A protein surface that mixes greasy side chains with charged ones poses a double problem: a binder has to cover the hydrocarbon without stranding a polar group away from water. Here the surface is a largely helical patch on a Bacillaceae protein containing the N-terminal domain of the replicative helicase inhibitor G39P, and the binder is a nanobody.

The target sequence: MNKKEIYTLMVLIEAYYEKFQFDQYKLDSWHVVLRKYSFERAHENLLEFVAHSPNPPKISDLFNNSSGGRYIPRIYEIDMTAGED

The starting nanobody: QVQLVETGGGLVQPGGSLKLSCAASGSIGRILAMGWYRQAPGKQRELVATMSKTVPFISEDSVKGRFTISRDNAKNTVYLQMNSLKPEDTAVYYCNALILGIRPRDYWGQGTQVTVSS

Structure prediction before any mutation:
């Protein structure tokens, strides 16, 4: 992810969690870790995370390989059209 | 829908200052962030600065120490104070709003020309 994508991700987290705070230093730190990580994948992981946690995610919560690894926790990627109802 | 209206562009001499304003109206309750991009002739549109309700982000490489973003949340208006303007700042400046939805989505204003020339 580039810095704009990281900022967008952090603004989304802020929208879900009022306790989440970030600044330029946090953004730059996340950028170093998430530089090669997909925004779309981090966003999908965020949506799954917010359904189950009252507290803001850590970087590791967004870096989970559930959609990129061998483990697919459920088939919600193929159920994208079901959200139309 | 969200409507974005930019004001404050114009012609200015090198070293001068301008203040851009962008007011949002319509379905504004889903706005996550507002800011500015710019596009010079023959170049891609680039982020200048953006701001959530509380957190600014400024591109350090292009505007280091010269531009300040601020926001009046009550008026749903974002401001870009541009100081120490240089000819390389010449571009069309576009207001942007990031909108919360099923997927985050960008809305754009019509743009305002900023020209820095002696």
């Amino acid at each position: 992810m580039n810095k704009k994508e990281i900022y967008t991700l952090m603004v989304l987290i802020e929208a879900y969690y009022e306790k989440f705070q970030f600044d330029q230093y946090k953004l730059d730190s996340w950028h170093v870790v998430l530089r090669k990580y997909s925004f779309e994948r981090a966003h999908e992981n965020l949506l799954e995370f917010v359904a189950h946690s009252p507290n803001p995610p850590k970087i590791s919560d967004l870096f989970n390989n559930s959609s990129g690894g061998r483990y697919i926790p459920r088939i919600y990627e193929i159920d994208m059209t079901a959200g139309e109802d | 829908q969200v409507q974005l209206v930019e004001t404050g562009g114009g012609l200015v001499q090198p070293g001068g200052s301008l203040k851009l304003s962008c007011a949002a109206s319509g379905s504004i309750g889903r706005i996550l962030a507002m800011g500015w991009y710019r596009q010079a002739p023959g170049k891609q549109r680039e982020l200048v600065a953006t701001m959530s309700k509380t957190v600014p982000f400024i591109s350090e490489d292009s505007v280091k120490g010269r531009f300040t973003i601020s926001r009046d949340n009550a008026k749903n208006t974002v401001y870009l104070q541009m100081n120490s303007l240089k000819p390389e700042d010449t571009a069309v400046y576009y207001c942007n709003a990031l909108i919360l939805g099923i997927r985050p989505r960008d809305y754009w204003g019509q743009g305002t020309q900023v020209t820095v020339s002696s």

Every structure and outcome here is computed, with effects judged at the modelled interface and nothing measured. Numbering runs sequentially along each chain, without an antibody scheme, and edits always refer to the binder. The starting design is the first running best.

## Positions 57 and 103

Should F57L with R103P be avoided? In CDR2, Phe57 lies against the target's Lys3, Tyr7, Gln24 and Leu27, while CDR3's Arg103 grazes target His43.

No, the pair boosts predicted binding and becomes the running best. Leu57 rests on target Lys4 and Tyr7, and Pro103 still only grazes His43. The binder's Ile102 now meets target His43 and Leu47, and its Pro104 reaches Phe39. Proline may brace the loop, though neither edit can claim the gain alone.

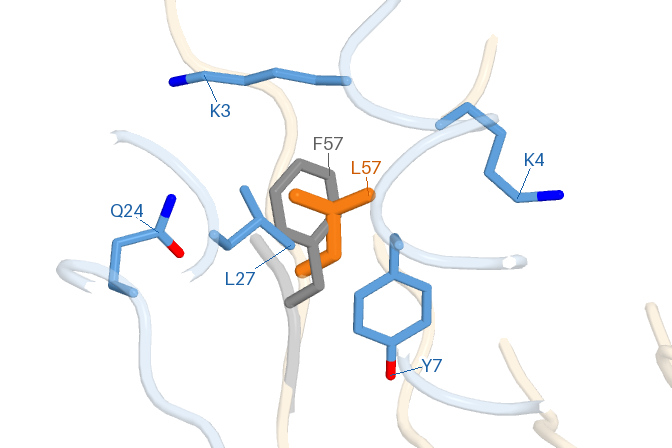
F57L near target Lys4, Tyr7 and Gln24, with the old side chain in gray, the new one in orange and target residues in blue. These views use one predicted model apiece and draw its polar contacts as dashes; the text counts only contacts that most of the models share.

## Positions 32 and 98

Is the L32I, L98I mutant predicted to be a stronger binder than the running best? Leu32 in CDR1 covers target Val11 and Leu12, and Leu98 in CDR3 sits on target Thr8.

No, it is predicted to be weaker. Ile32 keeps both partners, but Ile98 hardly reaches Thr8. Branching closer to the backbone may spoil the fit at either position.

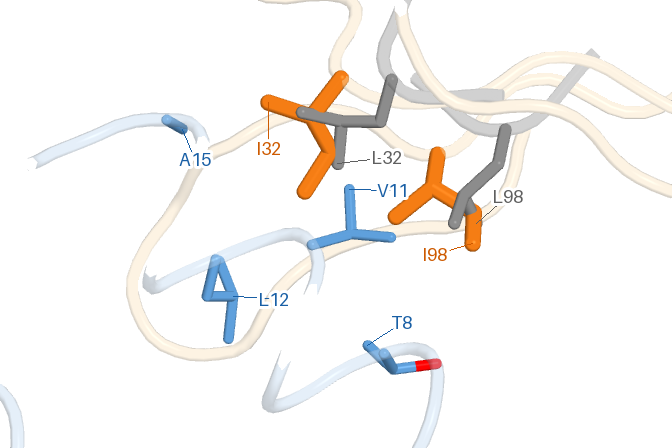
L32I and L98I beside target Thr8, Val11 and Leu12.

## Positions 53 and 102

How do K53R and I102N look for binding? CDR2's Lys53 brushes target Glu14, and CDR3's Ile102 leans on target His43 and Leu47.

Unremarkable, with modelled binding about unchanged. Arg53 stays marginal, and Asn102 keeps His43 but releases Leu47. That hydrophobic contact may be dispensable, unless the edits offset each other.

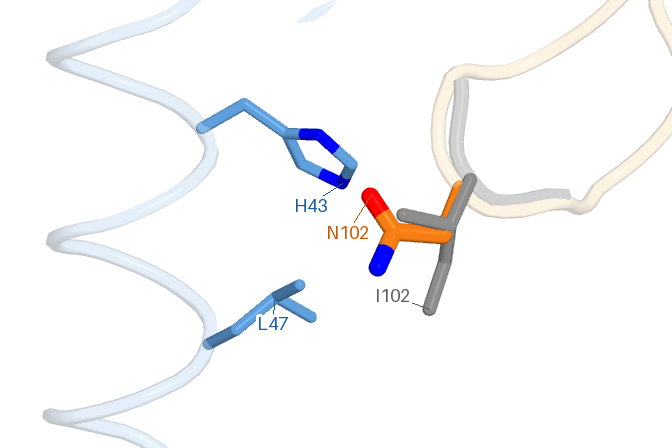
I102N beside target His43 and Leu47.

## Positions 55, 56 and 98

After V55T, P56I and L98I, is the nanobody predicted to bind more or less avidly? In CDR2, Val55 touches target Phe22 and hydrogen-bonds through its backbone to Tyr7, while Pro56 skims target Tyr7 and Gln24. Leu98 rests on target Thr8.

More avidly, the prediction says, and all three edits carry forward. The pose shifts. Thr55 still touches Phe22 and hydrogen-bonds to its backbone, Ile56 has no lasting partner, and Ile98 spans Tyr7, Thr8 and Val11. The binder's Thr50 gains a hydrogen bond to Tyr7, while its Tyr37 and Ser52 each lose one. Since L98I also appeared in a losing mutant, its value may depend on its companions.

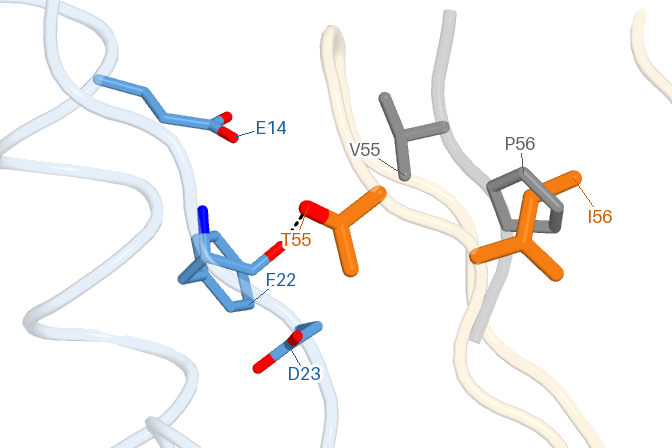
V55T and P56I near target Glu14, Phe22 and Asp23, with the old binder laid onto the new pose.

## Positions 55 and 100

Any binding penalty from T55H with L100T? Thr55 holds target Phe22, and CDR3's Leu100 just reaches target Leu12.

Yes, a large predicted penalty. His55 hydrogen-bonds to target Tyr7 and Glu14, and Thr100 has no stable contact. The pose moves, separating binder Leu32 from Leu12 and breaking binder Ser52's bond to Glu14. The bulkier ring may be displacing its neighbours.

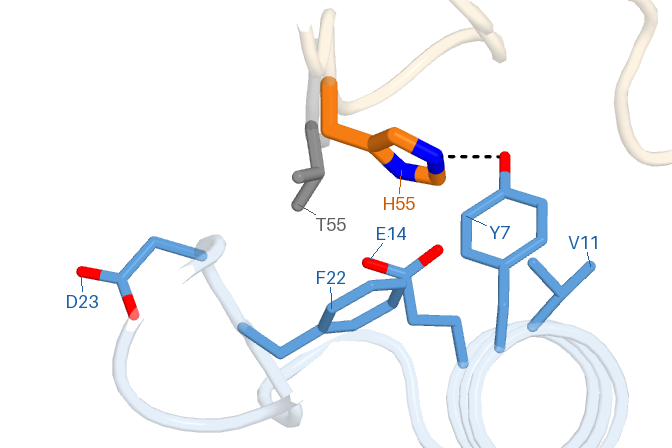
T55H among target Tyr7, Glu14 and Phe22.

## Position 50

Would you expect T50F to help the binder engage? Thr50, in CDR2, both touches target Tyr7 and hydrogen-bonds to it.

No, it is expected to hinder engagement badly. Phe50 meets the ring but cannot supply the hydrogen bond, and framework residues Tyr37 and Trp108 lose target Lys4. The spot seems to suit something small and polar.

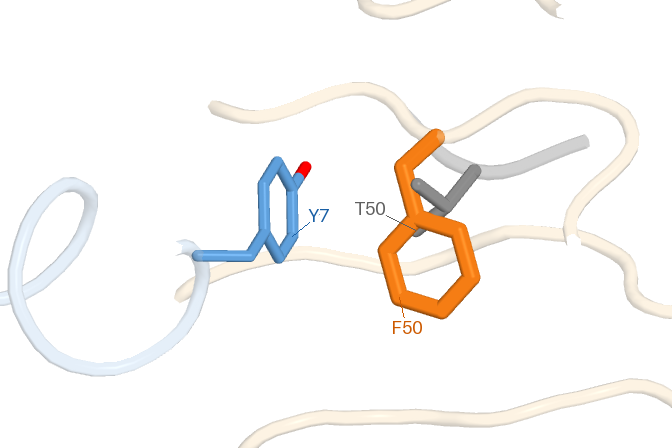
T50F against target Tyr7.

## Positions 30, 32 and 50

Should R30Y, L32P and T50R together be avoided? CDR1's Arg30 lies on target Ala15, Leu32 covers target Val11 and Leu12, and Thr50 bonds to target Tyr7.

Yes, predicted binding drops steeply. Tyr30 finds no steady partner, Pro32 keeps only Val11, and Arg50 lacks the hydrogen bond. A new salt bridge from binder Lys53 to target Glu18 apparently cannot compensate.

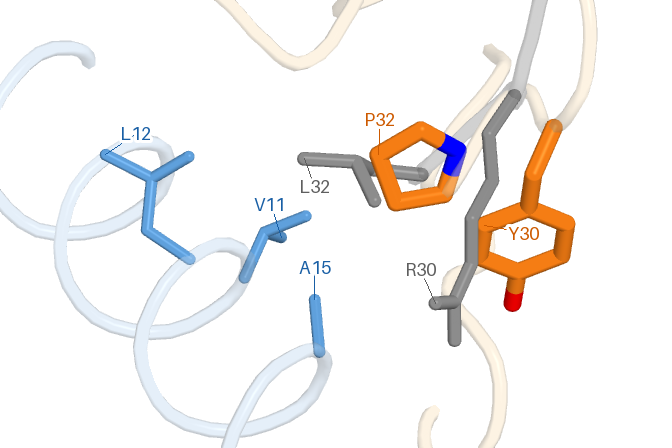
L32P and R30Y near target Val11, Leu12 and Ala15.

## Positions 100, 102 and 107

Is the L100F, I102F, Y107R mutant expected to be a stronger binder than the running best? In CDR3, Leu100 grazes target Leu12, Ile102 now only skims target His43 and Leu47, and Tyr107 has no regular contact.

No, it is predicted to be roughly equivalent. Phe100 settles on target Leu12 and Tyr16, and Phe102 on Leu47, while Arg107 stays unengaged and binder Arg30 leaves target Ala15. Extra hydrophobic bulk at this edge seems to buy little.

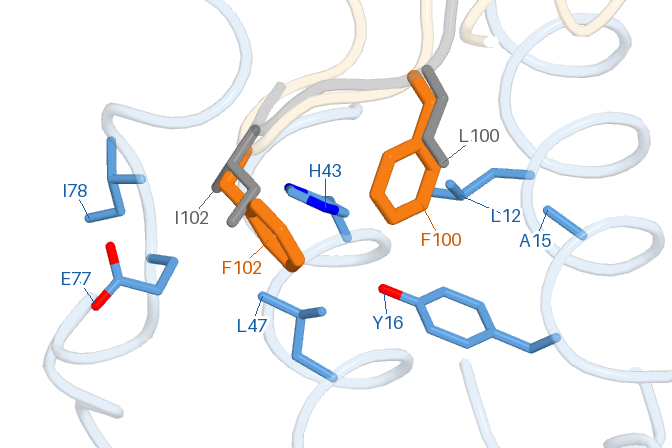
I102F and L100F near target Leu12, Tyr16 and Leu47.

## Position 98

How does I98T look for binding? Ile98 lies across target Tyr7, Thr8 and Val11.

Poor; modelled binding deteriorates sharply. Thr98 trades all that packing for a hydrogen bond to target Lys4. Threonine is branched like isoleucine, so the missing ingredient is probably nonpolar bulk.

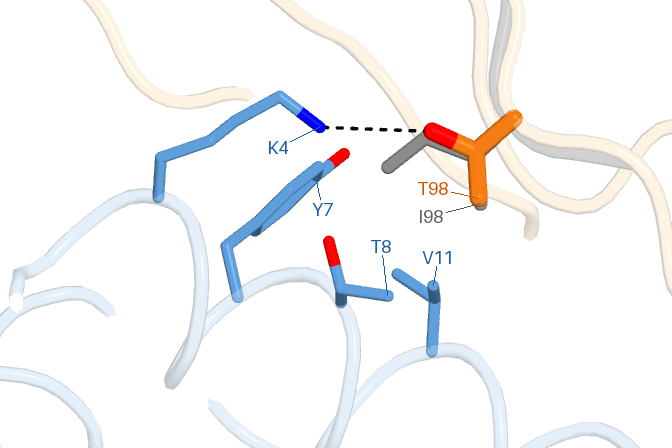
I98T beside target Lys4, Tyr7, Thr8 and Val11.

## Positions 55 and 102

After T55V and I102L, is the nanobody expected to bind more or less avidly? Thr55 bonds to the backbone of target Phe22, and Ile102 lightly touches target His43 and Leu47.

Apparently neither; computed binding looks about the same. Val55 still touches Phe22 without the hydrogen bond, and Leu102 rests on Leu47. Compact shape may matter more at 55 than the hydroxyl does.

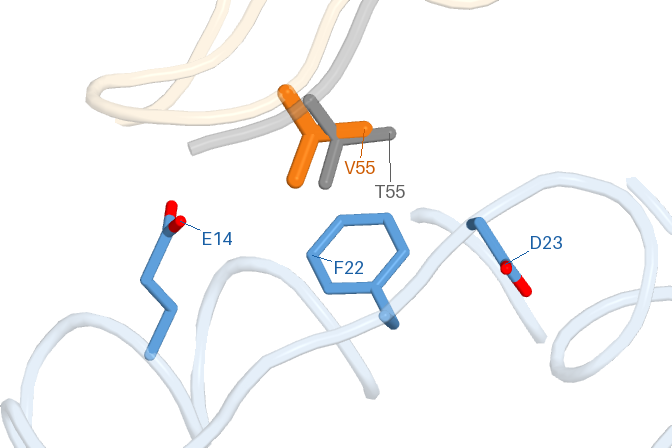
T55V near target Glu14, Phe22 and Asp23.

## Position 102

Any binding penalty from I102N alone? Ile102 makes only glancing contact with target His43 and Leu47.

None; the prediction shows a bonus, and this mutant becomes the running best. The pose shifts, yet Asn102 touches both just as lightly, so the contacts do not explain the gain. The edit's earlier, neutral appearance came with K53R and a different background.

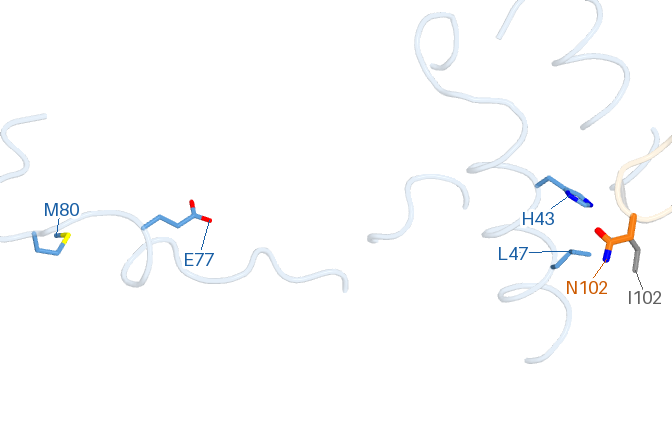
I102N near target His43 and Leu47.

## Positions 52 and 104

Would you expect S52I with P104Q to help? CDR2's Ser52 touches target Val11 and hydrogen-bonds to Glu14, while CDR3's Pro104 nestles among target Thr8, Leu12, Phe39 and His43.

No, predicted engagement suffers severely, and no reliable binding arrangement emerges. Removing a hydroxyl beside a carboxylate could be responsible, as could placing a flexible amide in a largely nonpolar niche.

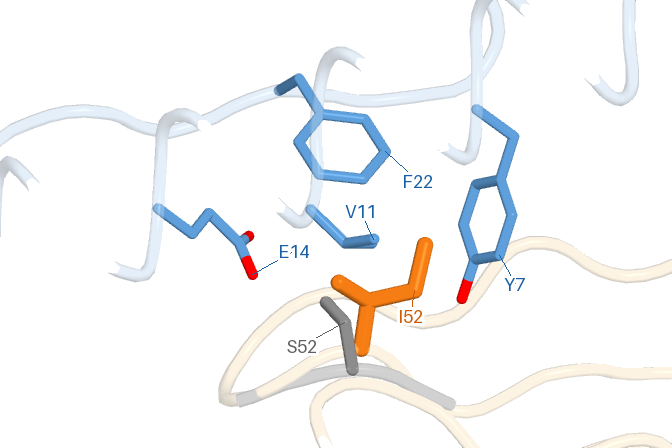
S52I near target Val11 and Glu14, with the mutant laid onto the earlier design's pose.

## An aromatic at 57

Should L57Y be avoided? Leu57 now sits against target Tyr7, Asp23 and Gln24.

Yes, predicted binding falls a long way. Tyr57 exchanges Asp23 for target Leu27, and the binder's Asn96 and Trp108 lose their hold on target Lys4. The larger ring may disturb how the whole nanobody sits.

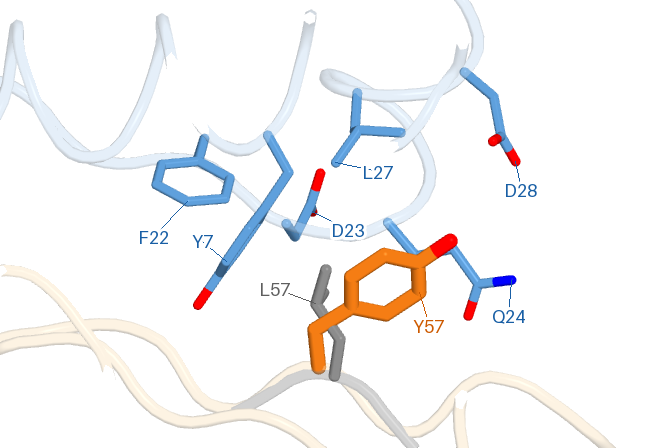
L57Y among target Tyr7, Asp23, Gln24 and Leu27.

## A hydroxyl at 57

Is the L57T mutant predicted to be a stronger binder than the running best? The edit replaces the same leucine, on target Tyr7, Asp23 and Gln24.

No, it is far weaker in the model. Thr57 scarcely reaches Tyr7 and Gln24. With tyrosine also losing, this space appears to favor a medium-sized hydrophobe.

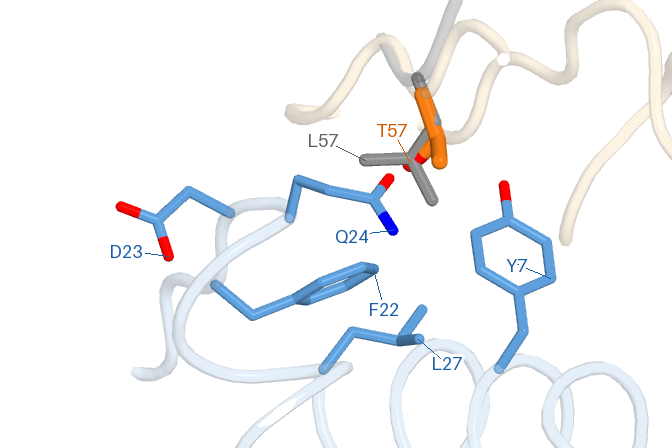
L57T near target Tyr7, Asp23 and Gln24.

## Positions 32 and 104

How do L32I and P104A look for binding? Leu32 covers target Val11 and Leu12, and Pro104 contacts target Thr8, Leu12, Phe39 and His43.

Very poor, by prediction. Ile32 adds target Ala15, but Ala104 keeps only its packing on Leu12, plus a backbone hydrogen bond to His43. Losing proline's ring is a plausible cause, although L32I has now featured in two losses.

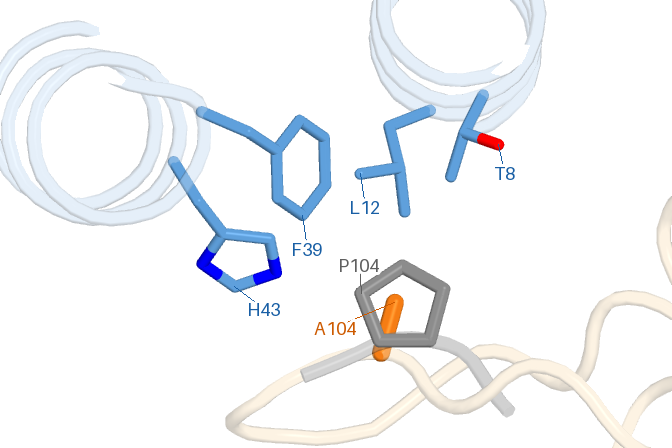
P104A among target Thr8, Leu12, Phe39 and His43.

## Positions 54, 104 and 106

After T54G, P104V and D106P, is the nanobody predicted to bind more or less avidly? CDR2's Thr54 touches and hydrogen-bonds to target Glu14, Pro104 fills its niche by target Phe39, and CDR3's Asp106 forms a salt bridge with target Lys4.

Much less avidly, the model suggests. Val104 keeps proline's partners, and Gly54 bonds to Glu14 through its backbone. Pro106, however, loses the salt bridge, and binder Asn96's bond to Lys4 goes too. Abandoning that lysine may be costly, though no edit is isolated here.

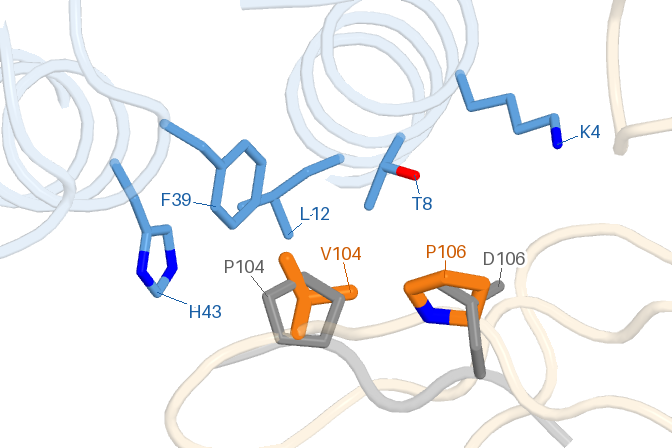
P104V and D106P near target Lys4, Leu12, Phe39 and His43.

## Position 54

Any binding penalty from T54D? Thr54 rests on target Glu14 and hydrogen-bonds to it.

None is predicted, and no bonus either. Asp54 puts one negative charge near another, and binder Thr55 loses its bond to target Phe22, which binder Leu57 now touches. Nearby water might soften the repulsion, but the contacts leave this tolerance unexplained.

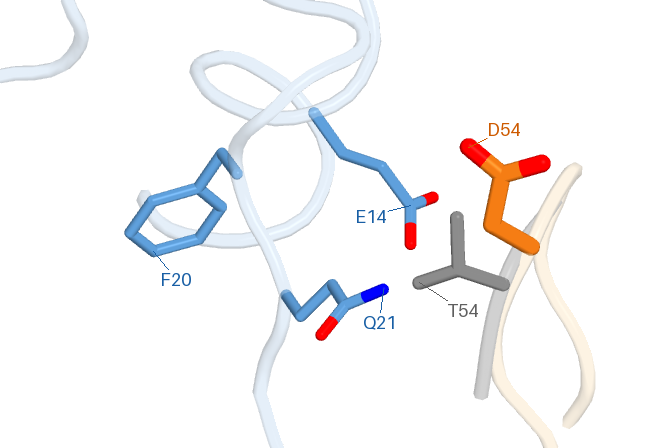
T54D beside target Glu14, Phe20 and Gln21.

## Positions 50 and 98

Would you expect T50L with I98D to help? Thr50 hydrogen-bonds to target Tyr7, and Ile98 covers target Tyr7, Thr8 and Val11.

No, predicted engagement collapses, leaving no trustworthy pose. One edit removes a hydroxyl and the other brings charge to a largely nonpolar patch; either could be enough.

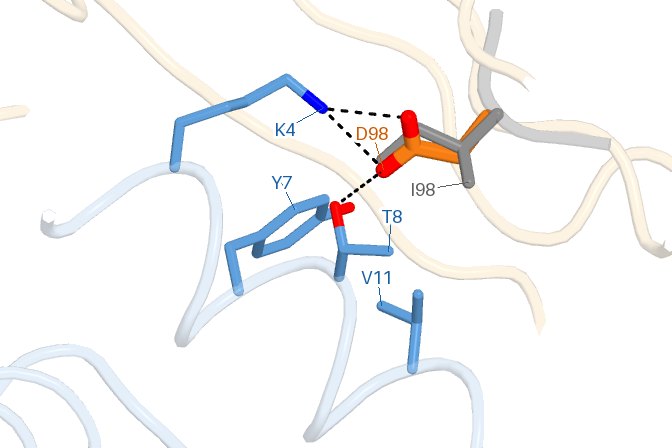
I98D near target Lys4, Tyr7, Thr8 and Val11.

## An amide at 98

Should I98N be avoided? Ile98 again starts out spanning target Tyr7, Thr8 and Val11.

Yes, predicted binding drops heavily. Asn98 only brushes Thr8 and Val11, and binder Pro104 loses target Phe39. As with threonine, a polar side chain seems unable to cover this stretch of helix.

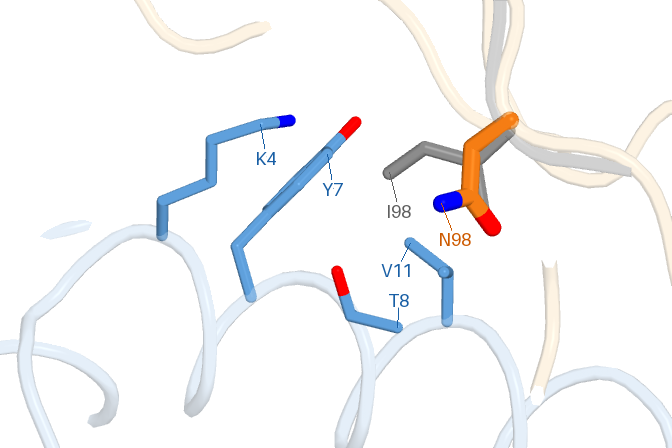
I98N near target Tyr7, Thr8 and Val11.

## What this target wants

The best design overall carries V55T, P56I, F57L, L98I, I102N and R103P. It has a confidently modelled interface and is predicted to bind far better than the start.

Its sequence: QVQLVETGGGLVQPGGSLKLSCAASGSIGRILAMGWYRQAPGKQRELVATMSKTTILISEDSVKGRFTISRDNAKNTVYLQMNSLKPEDTAVYYCNAIILGNPPRDYWGQGTQVTVSS

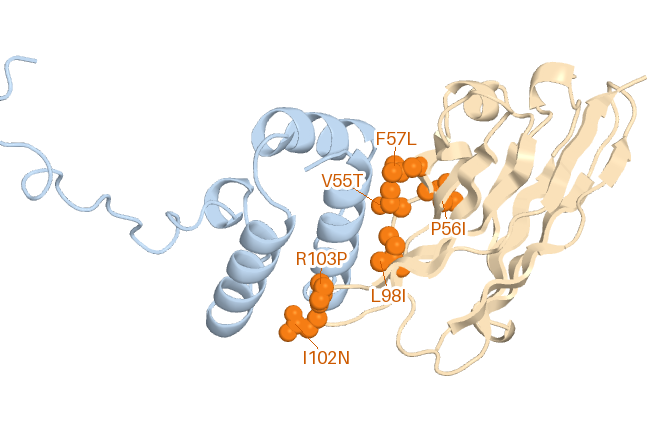
The final complex, with the target in pale blue, the binder in pale orange and side chains that differ from the start as orange spheres.

The predictions favor well-fitted nonpolar side chains along the target's first helix: Ile98 over Tyr7, Thr8 and Val11, Leu57 on Tyr7, Leu32 over Val11 and Leu12, and Pro104 between Leu12 and Phe39. The evidence is clearest at 57 and 98, since 32 and 104 changed only alongside other edits.

Around that core, they favor small polar binder residues: Thr50 for target Tyr7, Ser52 for target Glu14, and Asn96 and Asp106 for target Lys4. Position 55 appears to need compactness, with threonine or valine serving. Positions 54 and 102 are more forgiving, though asparagine is preferred at 102 in the final setting.

The predictions argue against polar residues at 98, bulky ones at 50, and tyrosine or threonine at 57. They also warn against chasing a new hydrogen bond or salt bridge at the expense of the core packing.